The stretch of the head-tail adaptor from Rhodothalassium salexigens considered here is crowded with positive charge. Arg14, Arg18, Arg73, Arg103 and Arg104 surround a smaller set of greasy and aromatic residues, chiefly Leu15, Pro43, Trp45 and Trp106. A binder has to answer the arginines with acids or hydrogen bonds while still burying enough nonpolar surface to hold on. All structures and binding outcomes below are computed predictions; nothing has been measured.

Target sequence: MSRSADRSVRDPGRLHVRATWLKAVAEDDTAGGRALSYAPQGPLWISAEPGRASETVRAGRPCLVRPWTVRCRFTDPHPAPGDRLTAPGHVLDLRAVLDPTGRRLWLAIDAEEICAP

The starting binder is a 73-residue bundle of three helices, and the model cannot place it reliably on the target.

Starting binder: NEEPEEIDLAFDLMDALDENFGEEVDVVKLSESFQKELFENADSPKKRKKVIKKFIKLLKILLKILKALKKSQ

Structure prediction before any mutation:
Amino acid sequence: MSRSADRSVRDPGRLHVRATWLKAVAEDDTAGGRALSYAPQGPLWISAEPGRASETVRAGRPCLVRPWTVRCRFTDPHPAPGDRLTAPGHVLDLRAVLDPTGRRLWLAIDAEEICAP
Amino acid sequence: NEEPEEIDLAFDLMDALDENFGEEVDVVKLSESFQKELFENADSPKKRKKVIKKFIKLLKILLKILKALKKSQ
Repeated sequence: MSRSADRSVRDPGRLHVRATWLKAVAEDDTAGGRALSYAPQGPLWISAEPGRASETVRAGRPCLVRPWTVRCRFTDPHPAPGDRLTAPGHVLDLRAVLDPTGRRLWLAIDAEEICAP
Repeated sequence: NEEPEEIDLAFDLMDALDENFGEEVDVVKLSESFQKELFENADSPKKRKKVIKKFIKLLKILLKILKALKKSQ
């Protein structure tokens, strides 16, 4: 009976879009903690394939996390783990970034999206 | 809409070209040119589609020519 209620978590389809790369910047706050902010670095054309969303628990509440496999051209500098890519309707948290051939041709990026509950 | 598959194909063709003929062709420069043209036409789906199709055709022709040259040696 919950199949229709899961429409928002269905496979969103592949993305081939101009994304914005956001670099993670750690800043000290006045309370002795560290605040994380994101500084835009520029546009990046990406090819992103969604994976199957899976449930997890964050702060005692269920949420869905969707992995994304992303490809983009190699740049220097380039996105790093902890950075974000934003695209229409998506915020992708980067988990791994590598140059699979070592030839500075393209980047393979593993990313995650927290889907709305 | 075939645009998502066409962009993936362009990346796959560039990988194939680099793997088989990377010493003969500057595939990094081809990749940079492709991305630059995509950004120049980012706000026009029609022009972006033309860019993607142009690059796929170029990559396929280049692969075909280079394979034929290698076989003729």

### Candidate 1: A42P

The swap A42P falls in the loop between binder helices 2 and 3. It is predicted to be advantageous, and the candidate becomes the current lead. Ala42 has no dependable placement to compare with, whereas Pro42 lightly touches target Arg18. So slight a contact explains little by itself; proline's rigidity may help by steadying the loop.

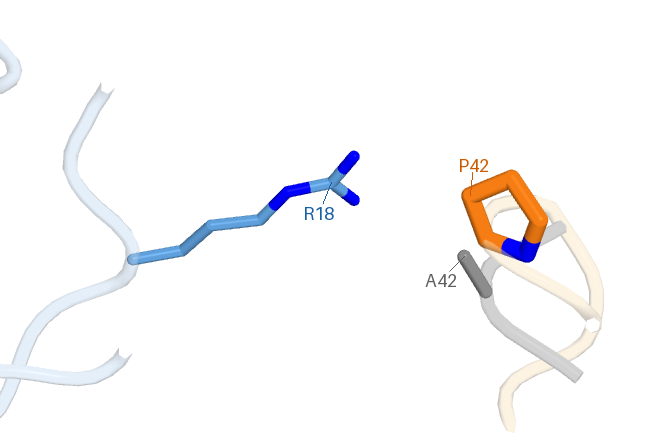
A42P beside target Arg18, with the old side chain in gray, the new one in orange and the target in blue. These views use one predicted model apiece and draw its polar contacts as dashes; some don't hold up in repeat predictions, and the text doesn't count them.

### Candidate 2: E3D, D18N, S31P, F39L

Four swaps arrive together: E3D and D18N in helix 1, S31P and F39L in helix 2. Predicted binding is reduced, and the current lead stays. In that lead, Asp18 forms a salt bridge with target Arg103 and lies against Leu105, Ser31 hydrogen-bonds to Arg73, and Phe39 covers Pro43, Leu44 and Trp45; Glu3 has no lasting contact. The new set yields no reliable placement. Asn18 lacks the charge to pair with Arg103, a likely handicap, but the four effects cannot be separated.

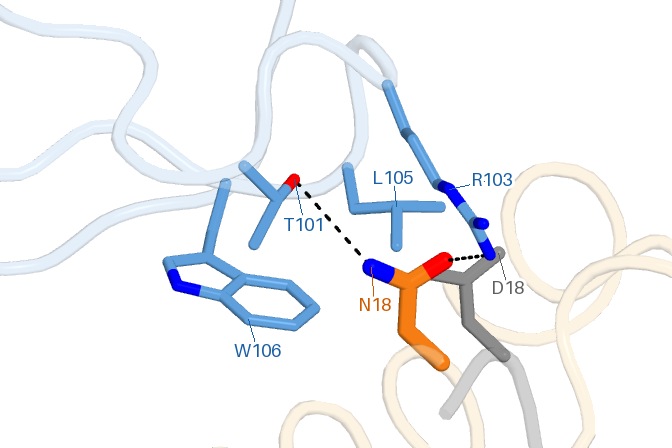
D18N near target Thr101, Arg103, Leu105 and Trp106.

### Candidate 3: F39N

F39N is made alone, in helix 2. The candidate is predicted to bind more weakly than the current lead, which is kept. Phe39 lies over target Pro43, Leu44 and Trp45, and with Asn39 the model no longer finds a dependable interface. A small polar side chain probably covers this nonpolar patch less well than an aromatic ring.

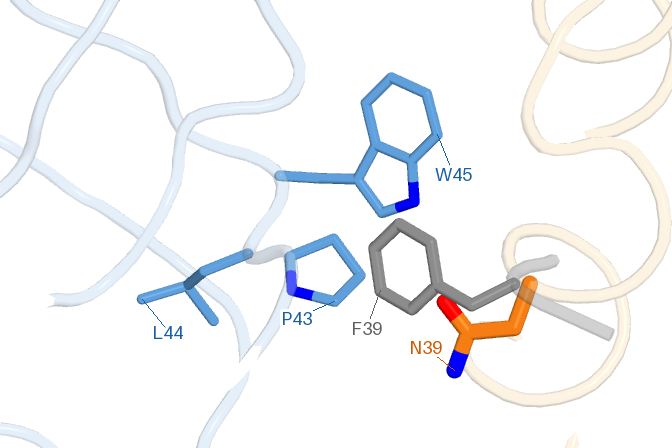
F39N near target Pro43, Leu44 and Trp45.

### Candidate 4: F11Q

Here the single swap is F11Q, in helix 1. It is predicted to be damaging, so the lead does not change. Phe11 sits against target Arg73, and its backbone also hydrogen-bonds to that arginine. Gln11 leaves no trustworthy placement. The likely loss is the nonpolar, aromatic surface that the ring provides.

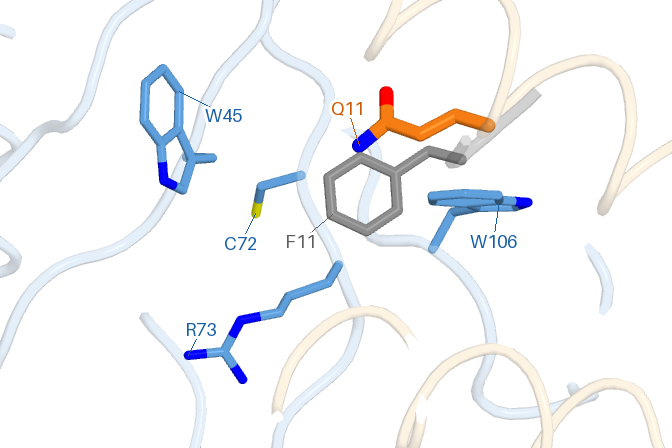
F11Q near target Trp45, Cys72, Arg73 and Trp106.

### Candidate 5: F11E, D15E, D18Y, F39V

This candidate combines F11E, D15E and D18Y in helix 1 with F39V in helix 2. Predicted binding is reduced, and the current lead remains. The lead's Asp15 pairs with target Arg71 and Arg73, its Asp18 pairs with Arg103, and its two phenylalanines cover Arg73 and the Pro43-Trp45 stretch. None of these contacts can be placed with confidence afterwards. D18Y removes a negative charge facing an arginine, which plausibly hurts, though the share of each swap is unknown.

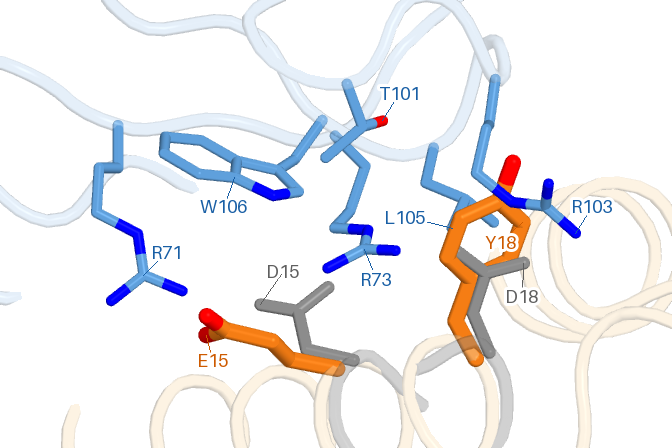
D15E and D18Y near target Arg71, Arg73, Thr101, Arg103, Leu105 and Trp106, with the variant laid onto the earlier design's pose.

### Candidate 6: D8N

D8N changes one acid in helix 1 to its neutral amide. The candidate is predicted to bind far more tightly and becomes the current lead. Asp8 hydrogen-bonds to target His16 and rests against it. Asn8 instead sits against Arg14 and Leu15, and its side chain hydrogen-bonds to the backbone of Leu15. The whole pose shifts: binder Glu3 now meets Trp45, Phe11 reaches Leu15 and Asp12 pairs with Arg14, while Val27 and Gln35 give up contacts with Leu105 and Arg73. The neutral amide probably suits this new setting better than a charged acid.

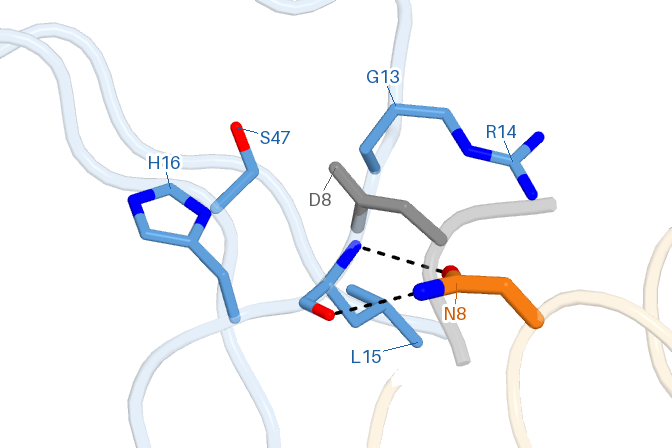
D8N near target Gly13, Arg14, Leu15, His16 and Ser47.

### Candidate 7: E3Y, D15I, D18N, F39W

The swaps are E3Y, D15I and D18N in helix 1 and F39W in helix 2. Together they are predicted to be strongly damaging, and the lead stands. Glu3 lies against target Trp45, Asp15 pairs with Arg73, Asp18 pairs with Arg103, and Phe39 covers Pro43 and Trp45. The variant has no dependable placement. Two acids that face arginines are gone, a probable cost, but no single swap can be blamed.

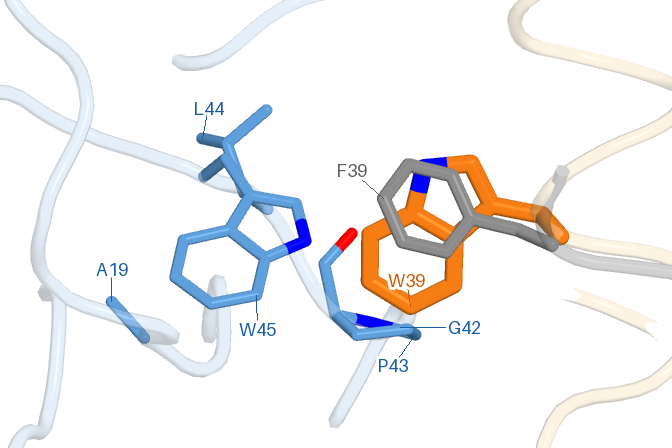
F39W near target Ala19, Gly42, Pro43, Leu44 and Trp45, with the variant laid onto the earlier design's pose.

### Candidate 8: F11L

F11L keeps position 11 nonpolar but removes the ring. Predicted binding is greatly reduced, and the current lead is retained. Phe11 touches target Leu15 and Arg73; Leu11 gives no reliable interface. Greasiness alone seems not to be enough here, which points to the ring's shape or aromatic character.

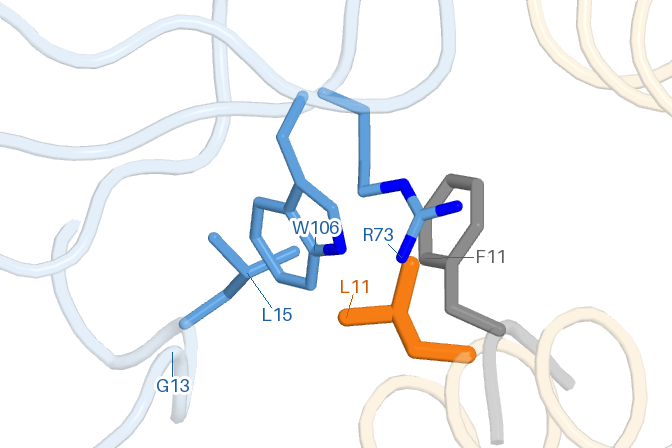
F11L near target Gly13, Leu15, Arg73 and Trp106, with the variant laid onto the earlier design's pose.

### Candidate 9: F11N

F11N puts a small amide at the same place. It is predicted to bind much more weakly, leaving the lead as it was. Contacts do not vanish: Asn11 hydrogen-bonds to target Arg73 through both side chain and backbone, and reaches Trp106. It gives up Leu15, however, and binder Gln35 loses its hydrogen bond to the backbone of Phe74. Polar contact with Arg73 apparently does not replace the nonpolar ring.

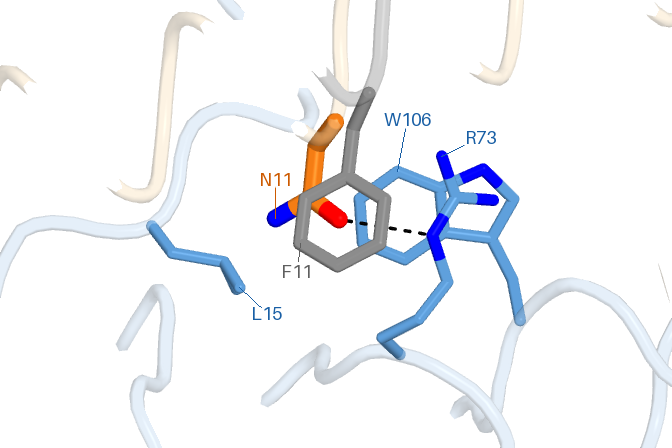
F11N near target Leu15, Arg73 and Trp106.

### Candidate 10: P4A, V28Q, I56K, I61K

This set pairs P4A in helix 1 and V28Q in helix 2 with I56K and I61K in helix 3. Predicted binding is essentially unchanged, so the current lead is kept. Ala4 still rests on target Trp45, and Gln28 still lies against Arg104. Positions 56 and 61 have no lasting target contact before or after. Glu32 loses its salt bridge with Arg104 while Val27 gains Leu105. The preserved contacts fit the neutral result, although opposing effects could also cancel.

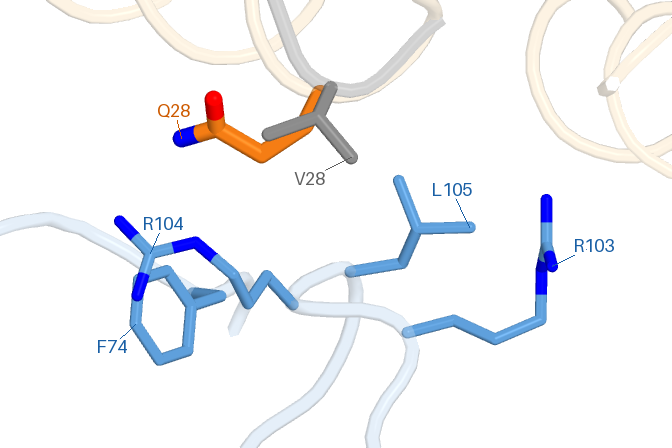
V28Q near target Phe74, Arg103, Arg104 and Leu105.

### Candidate 11: P4R

P4R brings a long, positively charged side chain to the start of helix 1. This is predicted to be highly damaging, and the lead stays in place. Pro4 rests on target Trp45, but Arg4 leaves the model without a trustworthy placement. Added positive charge is likely unwelcome beside so many target arginines.

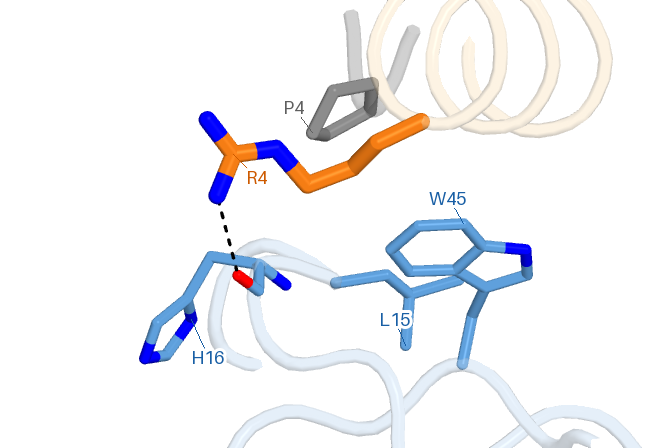
P4R near target Leu15, His16 and Trp45.

### Candidate 12: F11Y

F11Y adds only a hydroxyl group to the ring. Even so, predicted binding is greatly reduced, and the current lead holds. Tyr11 keeps the contacts with target Leu15 and Arg73 and gains a backbone hydrogen bond to Arg73. Elsewhere, Asp18 loses its contact with Leu105 and Phe39 loses Trp45. The extra polar bulk may disturb the fit, but the contacts do not fully account for so large a drop.

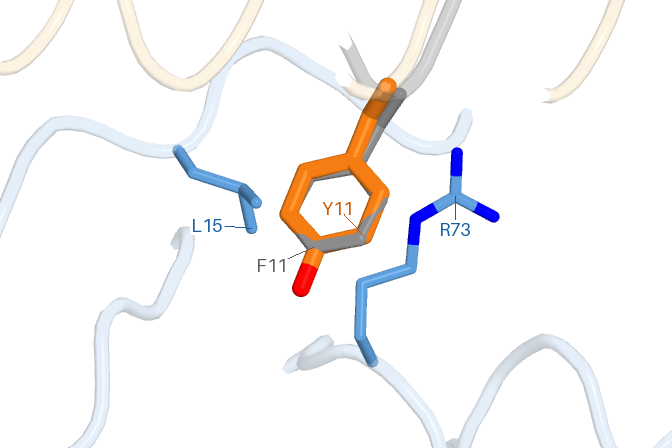
F11Y near target Leu15 and Arg73.

### Candidate 13: N8F, V27E, Q35E, L38I

N8F in helix 1 joins V27E, Q35E and L38I in helix 2. The candidate is predicted to bind far more weakly, and the lead is unchanged. Asn8 holds the backbone of target Leu15, Gln35 holds that of Phe74, and Val27 and Leu38 make light contact with Leu105 and Trp45. No reliable interface survives. Phe8 cannot make the side-chain hydrogen bond of Asn8, one plausible loss among four swaps.

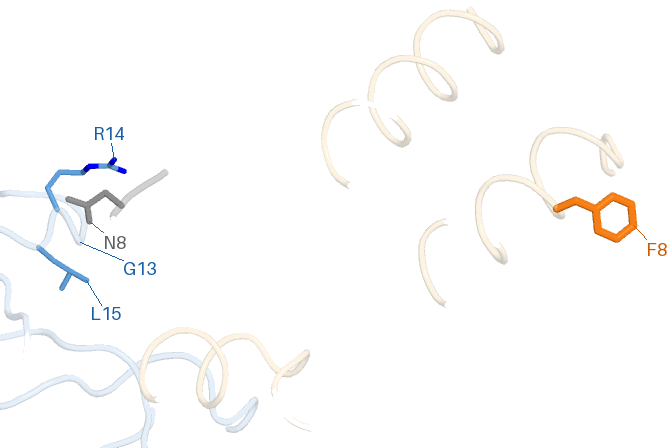
N8F near target Gly13, Arg14 and Leu15, with the variant laid onto the earlier design's pose.

### Candidate 14: D18W

D18W replaces an acid in helix 1 with a large aromatic. It is predicted to be severely damaging, and the current lead remains. Asp18 pairs with target Arg103 and touches Leu105. Trp18 lands against Arg18 and Trp45 instead, in a different pose. Loss of the negative charge that answers Arg103 is the likeliest reason.

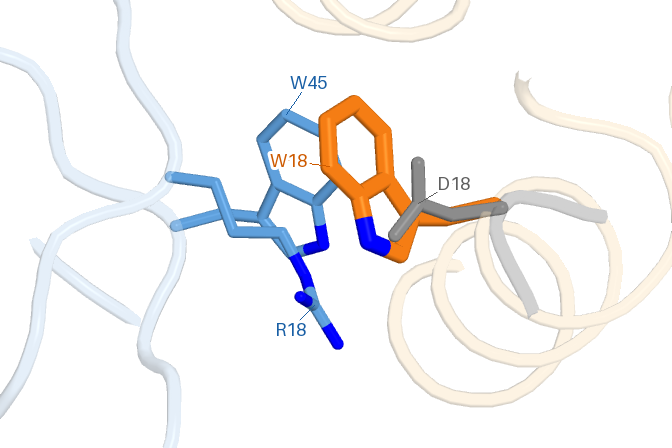
D18W near target Arg18 and Trp45, with the old binder laid onto the new pose.

### Candidate 15: N8D, E32S, F39M, P42A

The swaps are N8D in helix 1, E32S and F39M in helix 2, and P42A in the loop. Predicted binding falls steeply, so the lead is not replaced. Asp8 only grazes target His16, having lost Arg14 and Leu15. Ser32 no longer pairs with Arg104, Met39 makes only light contacts, and Ala42 keeps its backbone hydrogen bond to Arg18 but not its contact with Pro43. As the pose shifts, Glu3 and Pro4 leave Trp45 and Phe11 leaves Leu15, while Leu38 and Arg48 move onto Trp45. Removing Glu32's charge may contribute, but the swaps cannot be ranked.

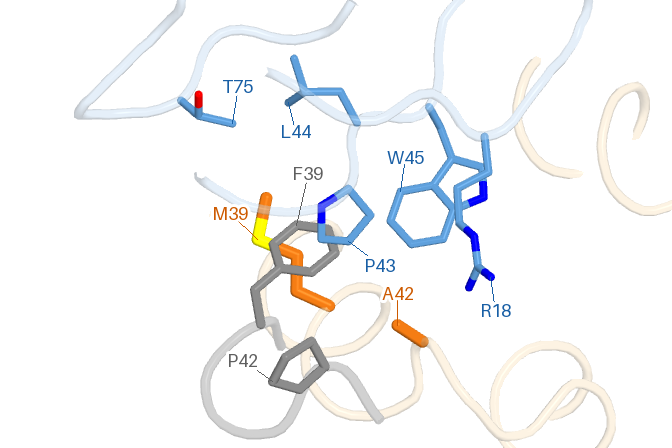
F39M and P42A near target Arg18, Pro43, Leu44, Trp45 and Thr75.

### Candidate 16: N8E, F11W, Q35D, F39W

N8E and F11W in helix 1 come with Q35D and F39W in helix 2. The combination is predicted to be strongly damaging; the current lead stays. Asn8 and Gln35 hydrogen-bond to the backbones of target Leu15 and Phe74, while Phe11 and Phe39 cover Leu15, Arg73, Pro43 and Trp45. None of this is reliably reproduced. The larger tryptophans may not fit, though the swaps are not isolated.

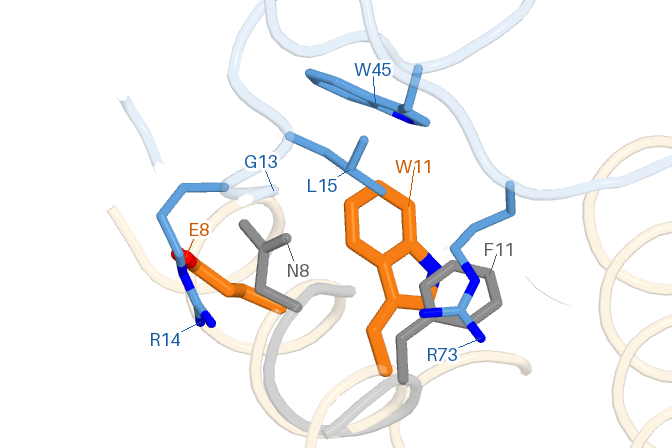
N8E and F11W near target Gly13, Arg14, Leu15, Trp45 and Arg73, with the variant laid onto the earlier design's pose.

### Candidate 17: N8Q, F11W, F39Y, P42F

This candidate carries N8Q and F11W in helix 1, F39Y in helix 2 and P42F in the loop. It is predicted to bind far more weakly, and the lead is kept. Gln8 merely brushes target His16 and Ser47, and Trp11 trades Leu15 for Trp45 and Cys72 while holding Arg73. Tyr39 still covers Pro43 and Trp45, and Phe42 touches Arg18 and Pro43. The pose moves, costing Asp12 its salt bridge with Arg14. Gln8's extra length may displace the amide, but the cause remains shared.

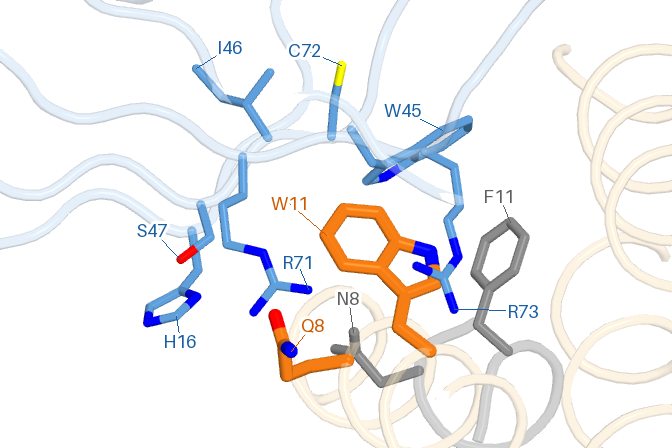
N8Q and F11W near target His16, Trp45, Ile46, Ser47, Arg71, Cys72 and Arg73.

### Candidate 18: V27R

V27R is a lone swap in helix 2. Predicted binding is greatly reduced, and the current lead stands. Val27 has only a light contact with target Leu105, yet Arg27 leaves no dependable placement. A positive charge close to Arg103 and Arg104 is probably repelled.

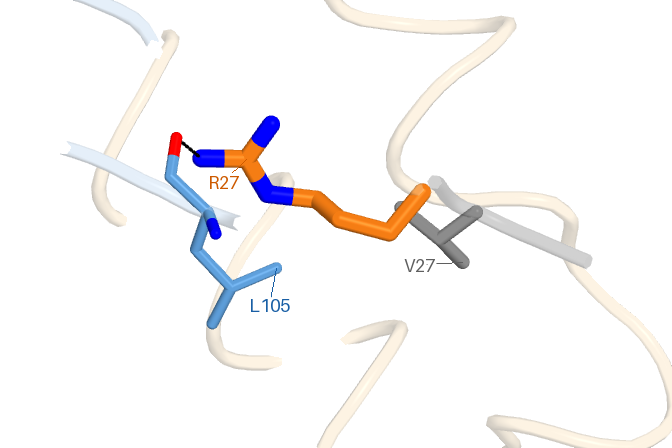
V27R near target Leu105.

### Candidate 19: E5R, M14I, F39N, I56K

E5R and M14I in helix 1 combine with F39N in helix 2 and I56K in helix 3. The set is predicted to be advantageous and becomes the current lead. Arg5 and Lys56 have no lasting target contact, as before. Ile14 lightly touches target Arg73, and Asn39 keeps only a faint contact with Pro43 where Phe39 covered Pro43 and Trp45. These contacts do not explain the gain, and F39N alone is unfavorable in the earlier lead, so the benefit cannot be assigned to any one swap.

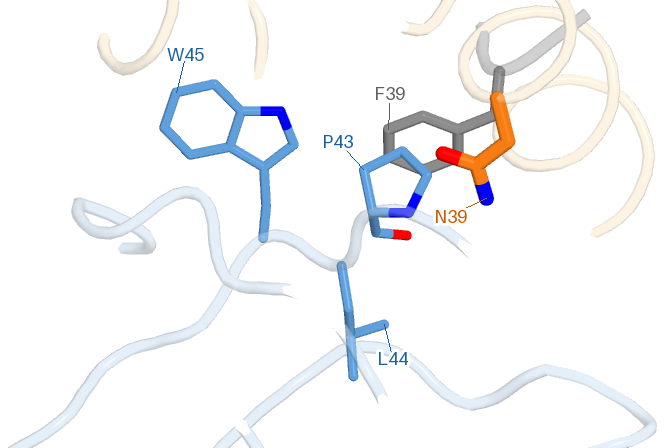
F39N near target Pro43, Leu44 and Trp45.

### The best design

The last lead is the best overall. It is predicted to bind far more tightly than the starting binder, through an interface the model now places with confidence.

Final binder: NEEPREINLAFDLIDALDENFGEEVDVVKLSESFQKELNENPDSPKKRKKVIKKFKKLLKILLKILKALKKSQ

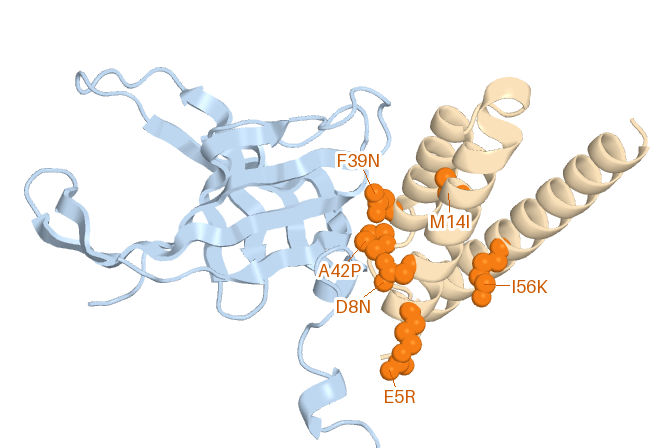
The whole final complex, with the target in pale blue, the binder in pale orange and the side chains that differ from the start as orange spheres.

### What this target wants from a binder

The predictions favor a helix 1 that alternates between nonpolar and acidic work. Position 11 calls for phenylalanine: leucine, asparagine, glutamine and tyrosine are each unfavorable alone, and glutamate and tryptophan appear only in losing sets. Position 8 favors asparagine, whose side chain holds the backbone of target Leu15; D8N alone brings a large predicted gain, and every later replacement sits in a losing combination.

Acids suit the arginines. Asp12, Asp15 and Asp18 pair with target Arg14, Arg73 and Arg103. The case is firmest at 18, where tryptophan alone is damaging; 15 is changed only within groups, and 12 is never tested. Glu32 pairs with Arg104, but losing that bridge goes with no predicted penalty in one combination.

Around target Trp45, Glu3, Pro4 and Ile7 supply contact. Position 4 appears to tolerate alanine but not arginine. Pro42 is favored over alanine in the loop, and Gln35 offers a side-chain hydrogen bond to the backbone of Phe74. Position 39 stays unsettled, since asparagine loses alone in one lead and wins within a group in another.

Above all, the predictions advise against new positive charge at the interface, as P4R and V27R suggest. Arg48, already close to target Arg18, is a like-charge contact that remains untested. Away from the interface, lysine at 56 appears acceptable.